# Shaping a minibinder for an ArsR-type domain

A histidine on a target helix sits at the centre of this site, where the third and fourth helices of a 93-residue minibinder meet it. The target is a bacterial HTH arsR-type domain-containing protein. All structures and binding outcomes here are predictions, with no measurements behind them.

Target sequence: MRGEKNLFVQSSEDDLHAAAFLAKSLADENRLRILLAVSGEKKAVSRIVEELGISQPLVSHHLKELKRALLVTVERKGPFVYYQVADKSVLEIIAGLKDLAARLLEQRTRF

Starting binder: SNAELAEIIDQMLEEMKAMLEAVKNDPKMAKLVKKLEEVIAQIEEGTLTPEQVIEAMEDLQDVAEKYIADPEVARHFERLTDLLDEYVRVAEQ

Predicted complex (target, then binder):
Amino acid sequence: MRGEKNLFVQSSEDDLHAAAFLAKSLADENRLRILLAVSGEKKAVSRIVEELGISQPLVSHHLKELKRALLVTVERKGPFVYYQVADKSVLEIIAGLKDLAARLLEQRTRF
Amino acid sequence: SNAELAEIIDQMLEEMKAMLEAVKNDPKMAKLVKKLEEVIAQIEEGTLTPEQVIEAMEDLQDVAEKYIADPEVARHFERLTDLLDEYVRVAEQ
């Protein structure tokens, strides 16, 4: 991938490195909320801001991180920029994390 | 907290100044040098809100990303990206 320099390495020999980079990108509650928000239909930043209730600079930062991780795609229509989840399989990963977290927290409260 | 944000700002400034030292004599990186000097000055002035700090740092990221073929720039870019993400997480609290 000579023409595109980013820190996300795409190689079968570096699967754990790529997985760790992806996990780092998912390690933020607002980024998870954004992924769910753009999972059904593409949305402009202003719509994501309205739905999350955090400021546009914070939403824009999180979208930039998700784009760097290849988790969202960007579409431009004139002055408008829309985001959509790149691969809906990420939603199953998020659900798996939620289920695992629930099981682990249940173990902490057992006698 | 404001103390946590201030500490991250100090680390960002240190990292940006280290990047500036690494690239300041390379004429091919004049745009990066100018952007580094601009953002360092804005943050050191001490008048930016957290959201303005985020915007300034993202402006720097956009310029620096064009030079990450240089391994020194890539290393500093990665560290600044991590610091900014932490800054955002603290600012959201």
């Amino acid at each position: 991938m000579r023409g595109e320099k980013n820190l996300f390495v795409q190689s079968s020999e570096d699967d754990l490195h790529a997985a760790a980079f992806l996990a780092k990108s998912l390690a933020d509650e607002n980024r998870l909320r954004i992924l769910l928000a753009v999972s059904g239909e593409k949305k402009a930043v202003s719509r994501i801001v309205e739905e999350l209730g955090i400021s546009q600079p914070l939403v824009s930062h999180h979208l930039k991180e998700l784009k760097r991780a290849l988790l969202v795609t960007v579409e431009r229509k004139g002055p408008f920029v829309y985001y959509q989840v790149a691969d809906k399989s990420v939603l199953e990963i998020i659900a798996g994390l939620k289920d695992l977290a629930a099981r682990l927290l249940e173990q902490r409260t057992r006698f | 907290s404001n103390a946590e944000l201030a500490e991250i700002i100090d680390q960002m400034l240190e990292e940006m100044k280290a990047m500036l030292e690494a690239v300041k004599n390379d004429p091919k990186m004049a745009k990066l040098v100018k952007k580094l000097e601009e953002v360092i000055a804005q943050i050191e002035e001490g008048t930016l809100t957290p959201e303005q700090v985020i915007e300034a740092m993202e402006d720097l990221q956009d310029v620096a990303e064009k030079y990450i073929a240089d391994p020194e720039v890539a290393r500093h870019f990665e560290r600044l990206t991590d610091l900014l993400d932490e800054y955002v997480r603290v600012a959201e609290q």

That histidine, H61, initially touches binder residues E58, L84, D85 and V88. Every change is made in the binder and judged against the reference, meaning the best design so far, beginning with the starting binder.

## 1. A69D

How is predicted binding affected by A69D? It isn't, really. Binder position 69 lies in a loop, where neither alanine nor aspartate holds a steady target contact in this comparison. The reference keeps A69.

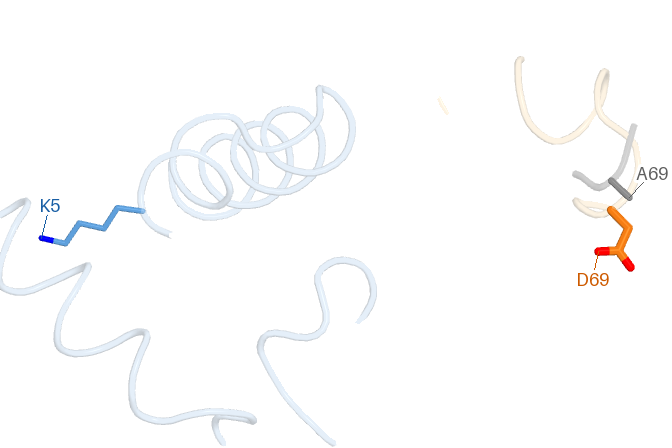
A69D near target K5, with the old side chain gray, the new one orange and target residues blue. Only one of the repeated predictions is pictured each time, with dashes for its possible hydrogen bonds; the discussion ignores those that don't recur across predictions.

## 2. V88E

Is it correct to say that V88E outperforms the reference in predicted binding? No, it falls far short. V88, on binder helix 4, rests against target H61, whereas the glutamate design cannot be placed reliably on the target. A charge probably suits this snug position poorly, so V88 stays.

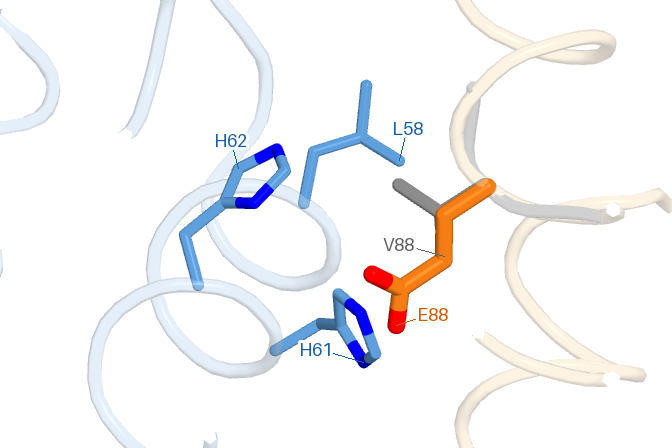
V88E laid onto the earlier design's pose, with target L58, H61 and H62.

## 3. E58D

What impact does E58D have on modelled binding strength? It increases. Either acid on binder helix 3 hydrogen-bonds to target H61 and lies against H61 and K64. Elsewhere, binder I54 now meets target H61 and binder F77 meets target R68. Binder D85 loses its hydrogen bond to H61, while binder R89 no longer sits near the similarly charged target R31. The shorter side chain may let the helices settle closer. This design becomes the reference.

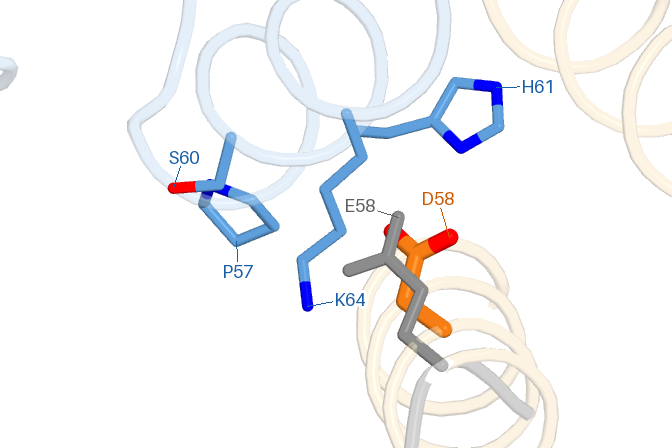
E58D with target P57, S60, H61 and K64.

## 4. E78D

How does computed binding respond to E78D? Hardly at all. E78, on binder helix 4, only grazes target L7, and aspartate makes no lasting contact, so little seems to be at stake. The reference stands.

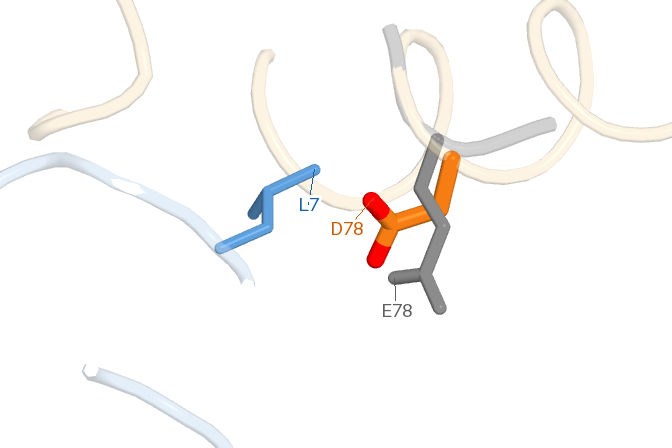
E78D beside target L7.

## 5. E92K

Is E92K expected to bind better than the reference? No, it underperforms. E92, at the end of binder helix 4, hydrogen-bonds to target N30 and H62, although it lies near the negative target D28. Lysine removes that repulsion but merely brushes N30.

Binder D85 regains its bond to target H61 while nearing the negative target E65, and binder V88 reaches target L58. The lost hydrogen bonds probably outweigh any gains, and E92 stays.

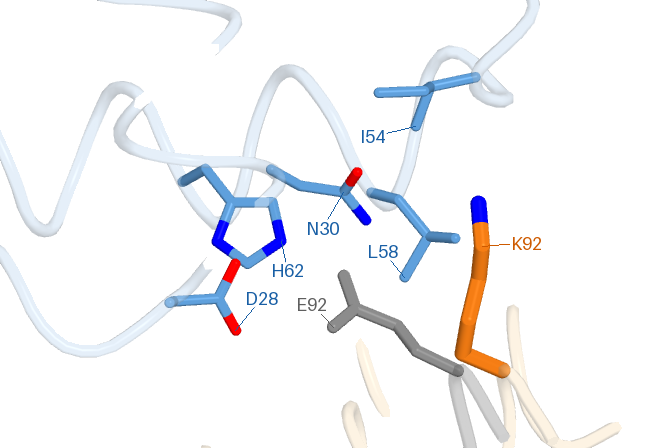
E92K with target D28, N30, L58 and H62.

## 6. A74I

What does A74I do to predicted binding strength? It leaves it about the same. A74, on binder helix 4, skims target L7, while the larger isoleucine leans on target Q10. Hydrophobic bulk against a polar side chain apparently adds little, and the reference keeps A74.

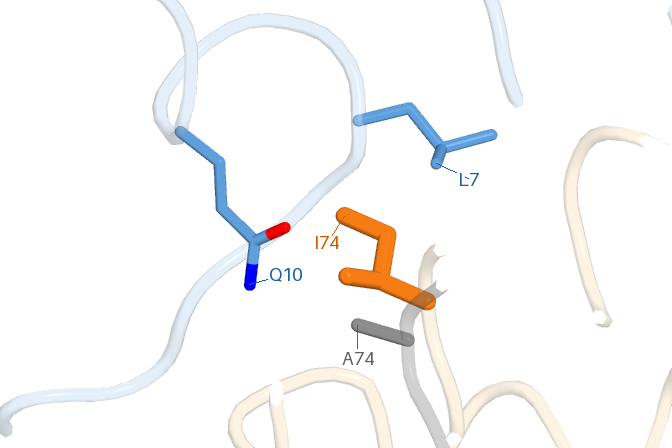
A74I with target L7 and Q10.

## 7. D82Q

How is modelled binding affected by D82Q? Not appreciably. D82, on binder helix 4, forms a salt bridge with target K24, and neutral glutamine finds no stable partner. The bridge seems dispensable, perhaps because water competes for both charges. The reference is unchanged.

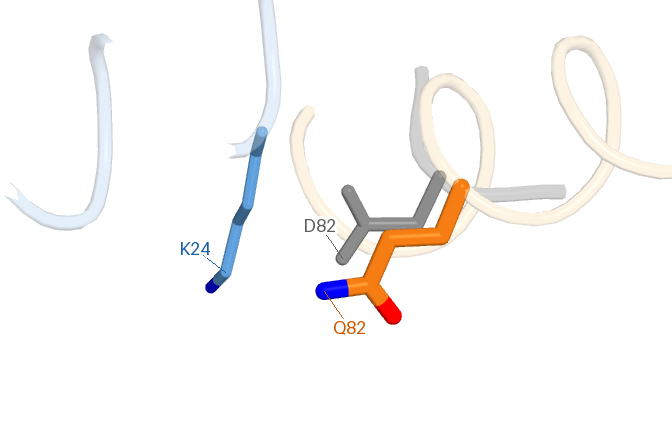
D82Q beside target K24.

## 8. D85N

Does D85N outperform the reference in predicted binding? Yes, it does. D85, on binder helix 4, forms a salt bridge with target R31. Asparagine instead hydrogen-bonds to target R31, H61 and E65, and rests against that glutamate. An amide can both donate and accept hydrogen bonds, which likely suits these mixed charges better than an acid does. This design becomes the reference.

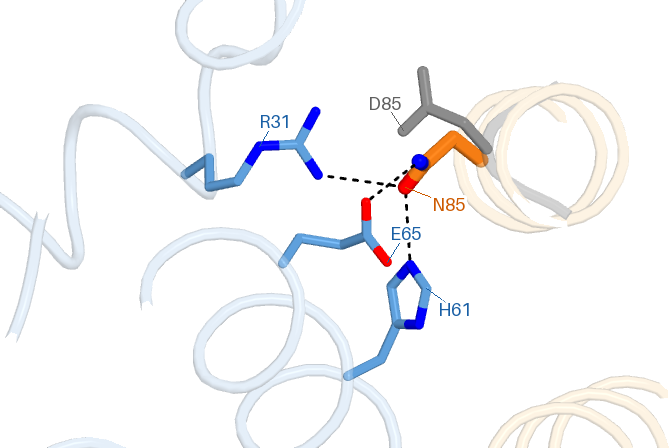
D85N with target R31, H61 and E65.

## 9. E92Y

What is the impact of E92Y on computed binding strength? It decreases. Tyrosine keeps the contact with target L58 but gives up the hydrogen bonds to target N30 and H62, and the binder shifts.

Binder D58 and Q61 gain contacts with target R68, though D58 also nears the negative target E65. Hydrogen bonds from binder E51 to target S55 and binder N85 to target H61 disappear, and binder E55 leaves target P57. As with lysine, the result suggests that glutamate anchors this end. E92 stays.

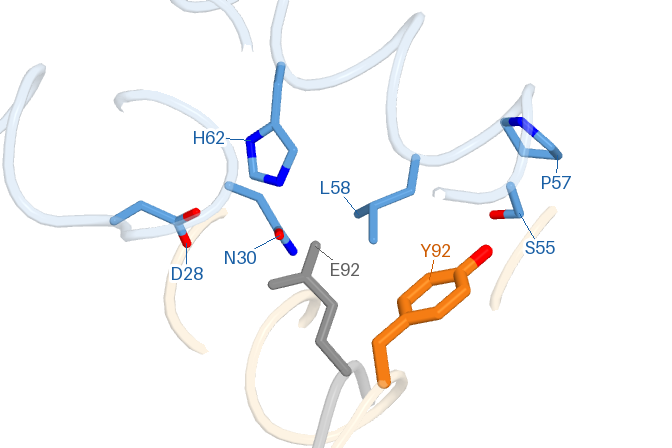
E92Y with target D28, N30, S55, P57, L58 and H62.

## 10. E51D

How does E51D affect expected binding? Very little. Both acids on binder helix 3 hydrogen-bond to target S55 and sit against target P57, so either length appears to reach. The reference keeps E51.

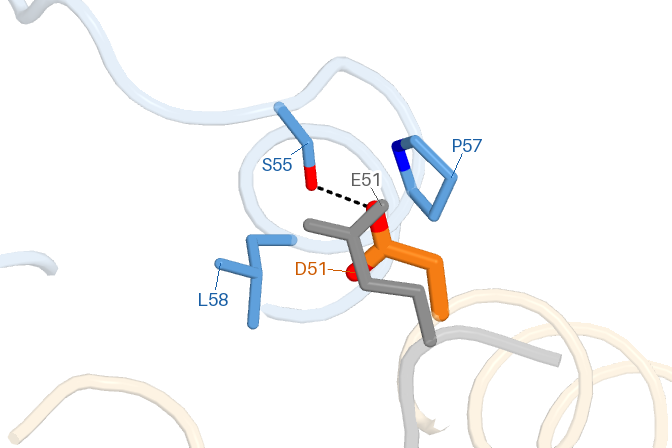
E51D with target S55, P57 and L58.

## 11. E65T

Is it correct that E65T beats the reference in modelled binding? No, it does worse. The binder's E65, on helix 3, lightly touches target R68, and threonine loses that touch. So faint a contact hardly explains the drop, though lost charge attraction or threonine's weaker preference for helices could contribute. The glutamate stays.

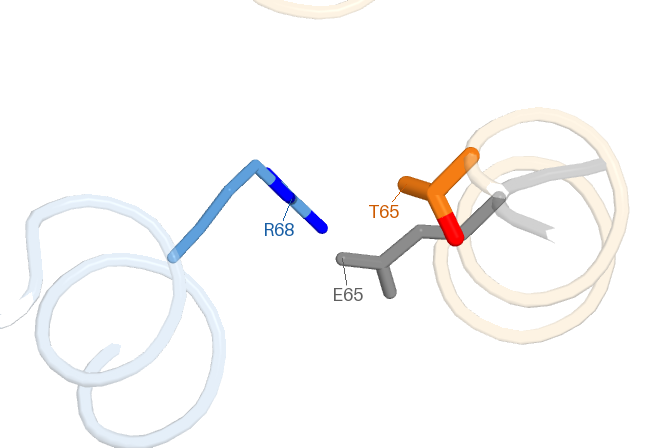
Binder E65T beside target R68.

## 12. E45A

What effect does E45A have on predicted binding strength? Essentially none. Position 45 is on binder helix 2, where neither side chain steadily engages the target. The reference stands.

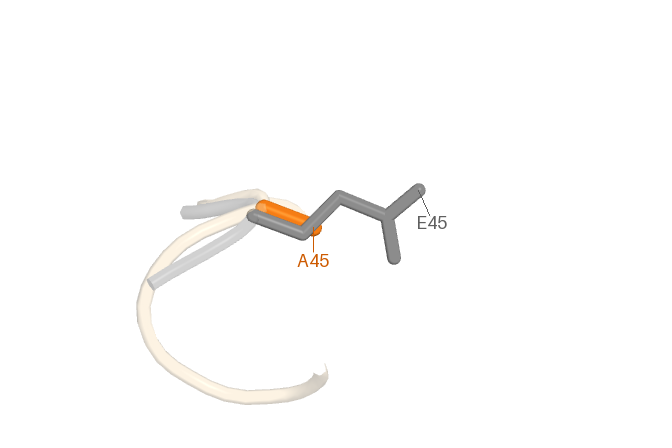
E45A, with no target residue near enough to show.

## 13. I54V

How is computed binding affected by I54V? Positively. The binder's I54, on helix 3, lies against target H61, while valine touches both H61 and target L58. Binder V88 also gains contact with L58 as binder E92 loses it. Trimming one carbon plausibly lets the hydrophobic side chains fit together more neatly. This design becomes the reference.

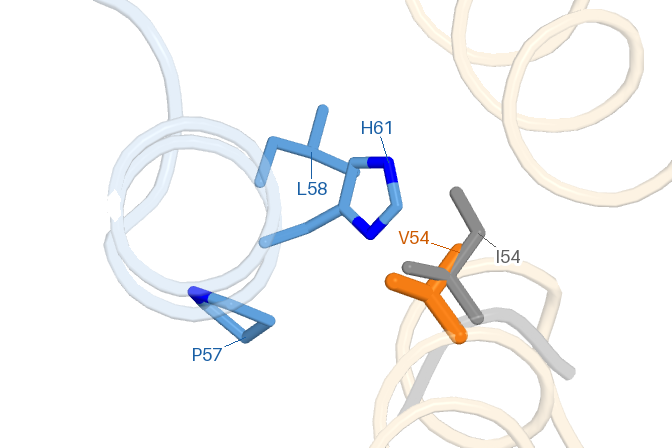
Binder I54V with target P57, L58 and H61.

## 14. D58Q

Is D58Q predicted to outperform the reference? No, it does far worse. Glutamine still touches target H61, but hydrogen-bonds to the backbone of target P57 instead and leaves target K64. Binder V54, E65 and E78 lose their packing against target H61, R68 and L7, respectively. Added length may disturb the fit, although the charge changes too. D58 stays.

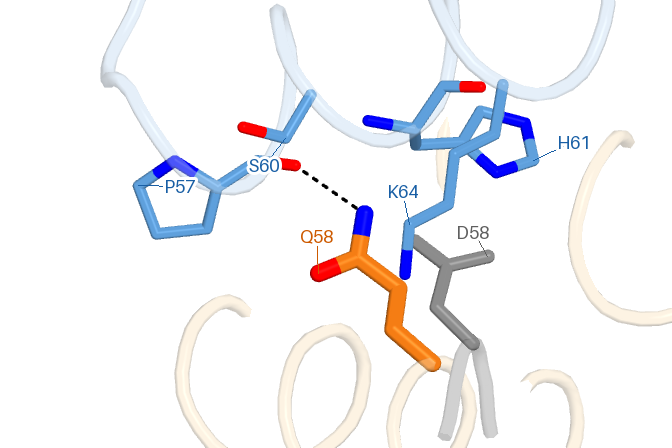
D58Q with target P57, S60, H61 and K64.

## 15. E45A

What impact does E45A have on modelled binding strength now that the binder carries V54? Strength is again about the same. Neither residue on helix 2 holds a target contact, and the reference keeps E45.

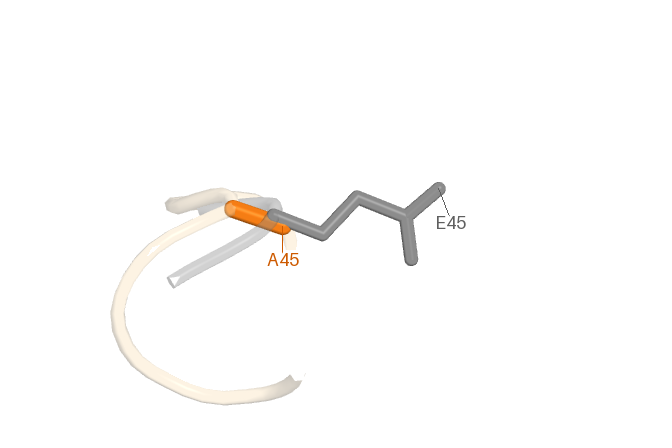
E45A, with no target residue within drawing range.

## 16. L5A

How is expected binding affected by L5A? It barely moves. Neither leucine nor alanine on binder helix 1 makes a lasting target contact. Binder V88 loses touch with target L58, apparently at little cost. The reference keeps L5.

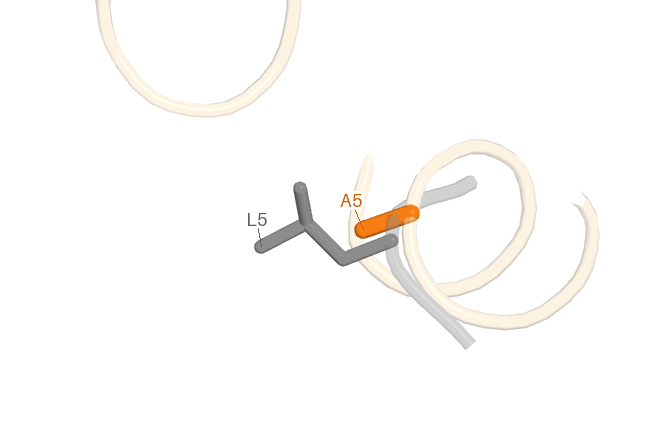
L5A, with no target residue close enough to draw.

## 17. D58E

Does D58E surpass the reference in computed binding? No, it falls far behind. Glutamate keeps the contacts with target H61 and K64 and adds a hydrogen bond to K64 involving the backbone, while binder E78 gains a salt bridge with target K24. However, binder V54, E65 and E78 no longer rest against target L58, R68 and L7, respectively.

Because the charge is preserved, extra length is the likeliest problem, consistent with designs 3 and 14. D58 stays.

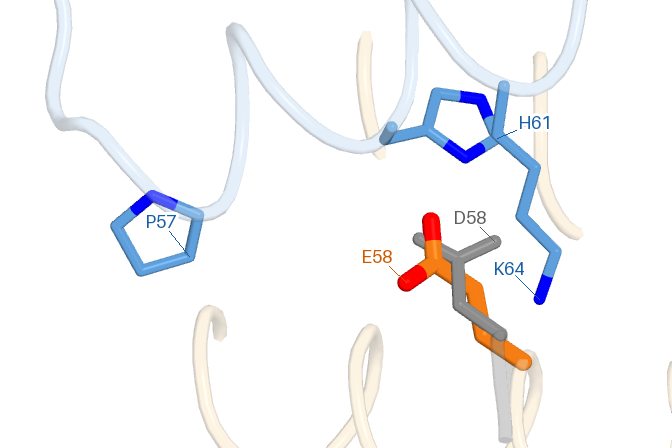
D58E with target P57, H61 and K64.

## 18. I68V

What does I68V do to predicted binding strength? It has little effect. I68, in a binder loop, lies across target K5, N6 and L7, whereas valine reaches only L7. The other contacts seem to contribute little, and the reference keeps I68.

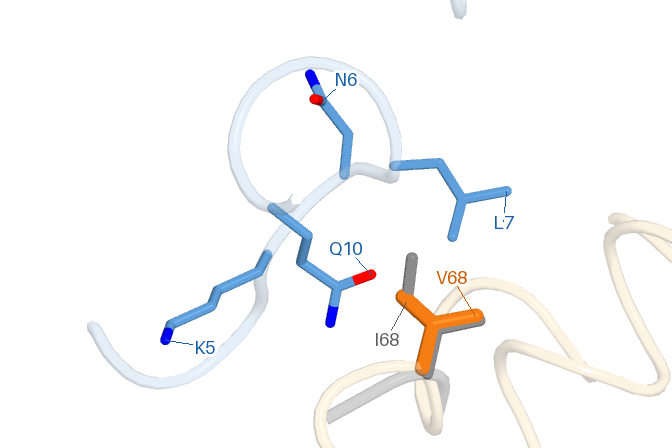
I68V with target K5, N6, L7 and Q10.

## What this target wants

The best design carries E58D, D85N and I54V, and is predicted to bind far better than the start.

Its sequence: SNAELAEIIDQMLEEMKAMLEAVKNDPKMAKLVKKLEEVIAQIEEGTLTPEQVVEAMDDLQDVAEKYIADPEVARHFERLTDLLNEYVRVAEQ

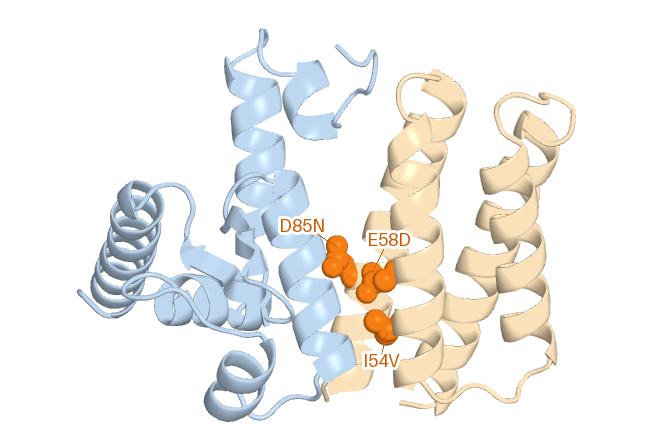
The final complex, with the target pale blue, the binder pale orange and the changed side chains V54, D58 and N85 as orange spheres.

The predictions favor compact binder side chains around target H61: aspartate at 58, valines at 54 and 88 that also meet target L58, and asparagine at 85 to link target R31, H61 and E65. On the flanks, they favor glutamate at binder position 92 for target N30 and H62, and at binder position 65, which forms a salt bridge with target R68 in the best design.

They argue against longer side chains at binder position 58, glutamate at 88, lysine or tyrosine at 92, and threonine at 65. The changes tried at 5, 45, 51, 68, 69, 74, 78 and 82 make little predicted difference. A close fit around the histidine appears to matter more than added bulk or charge.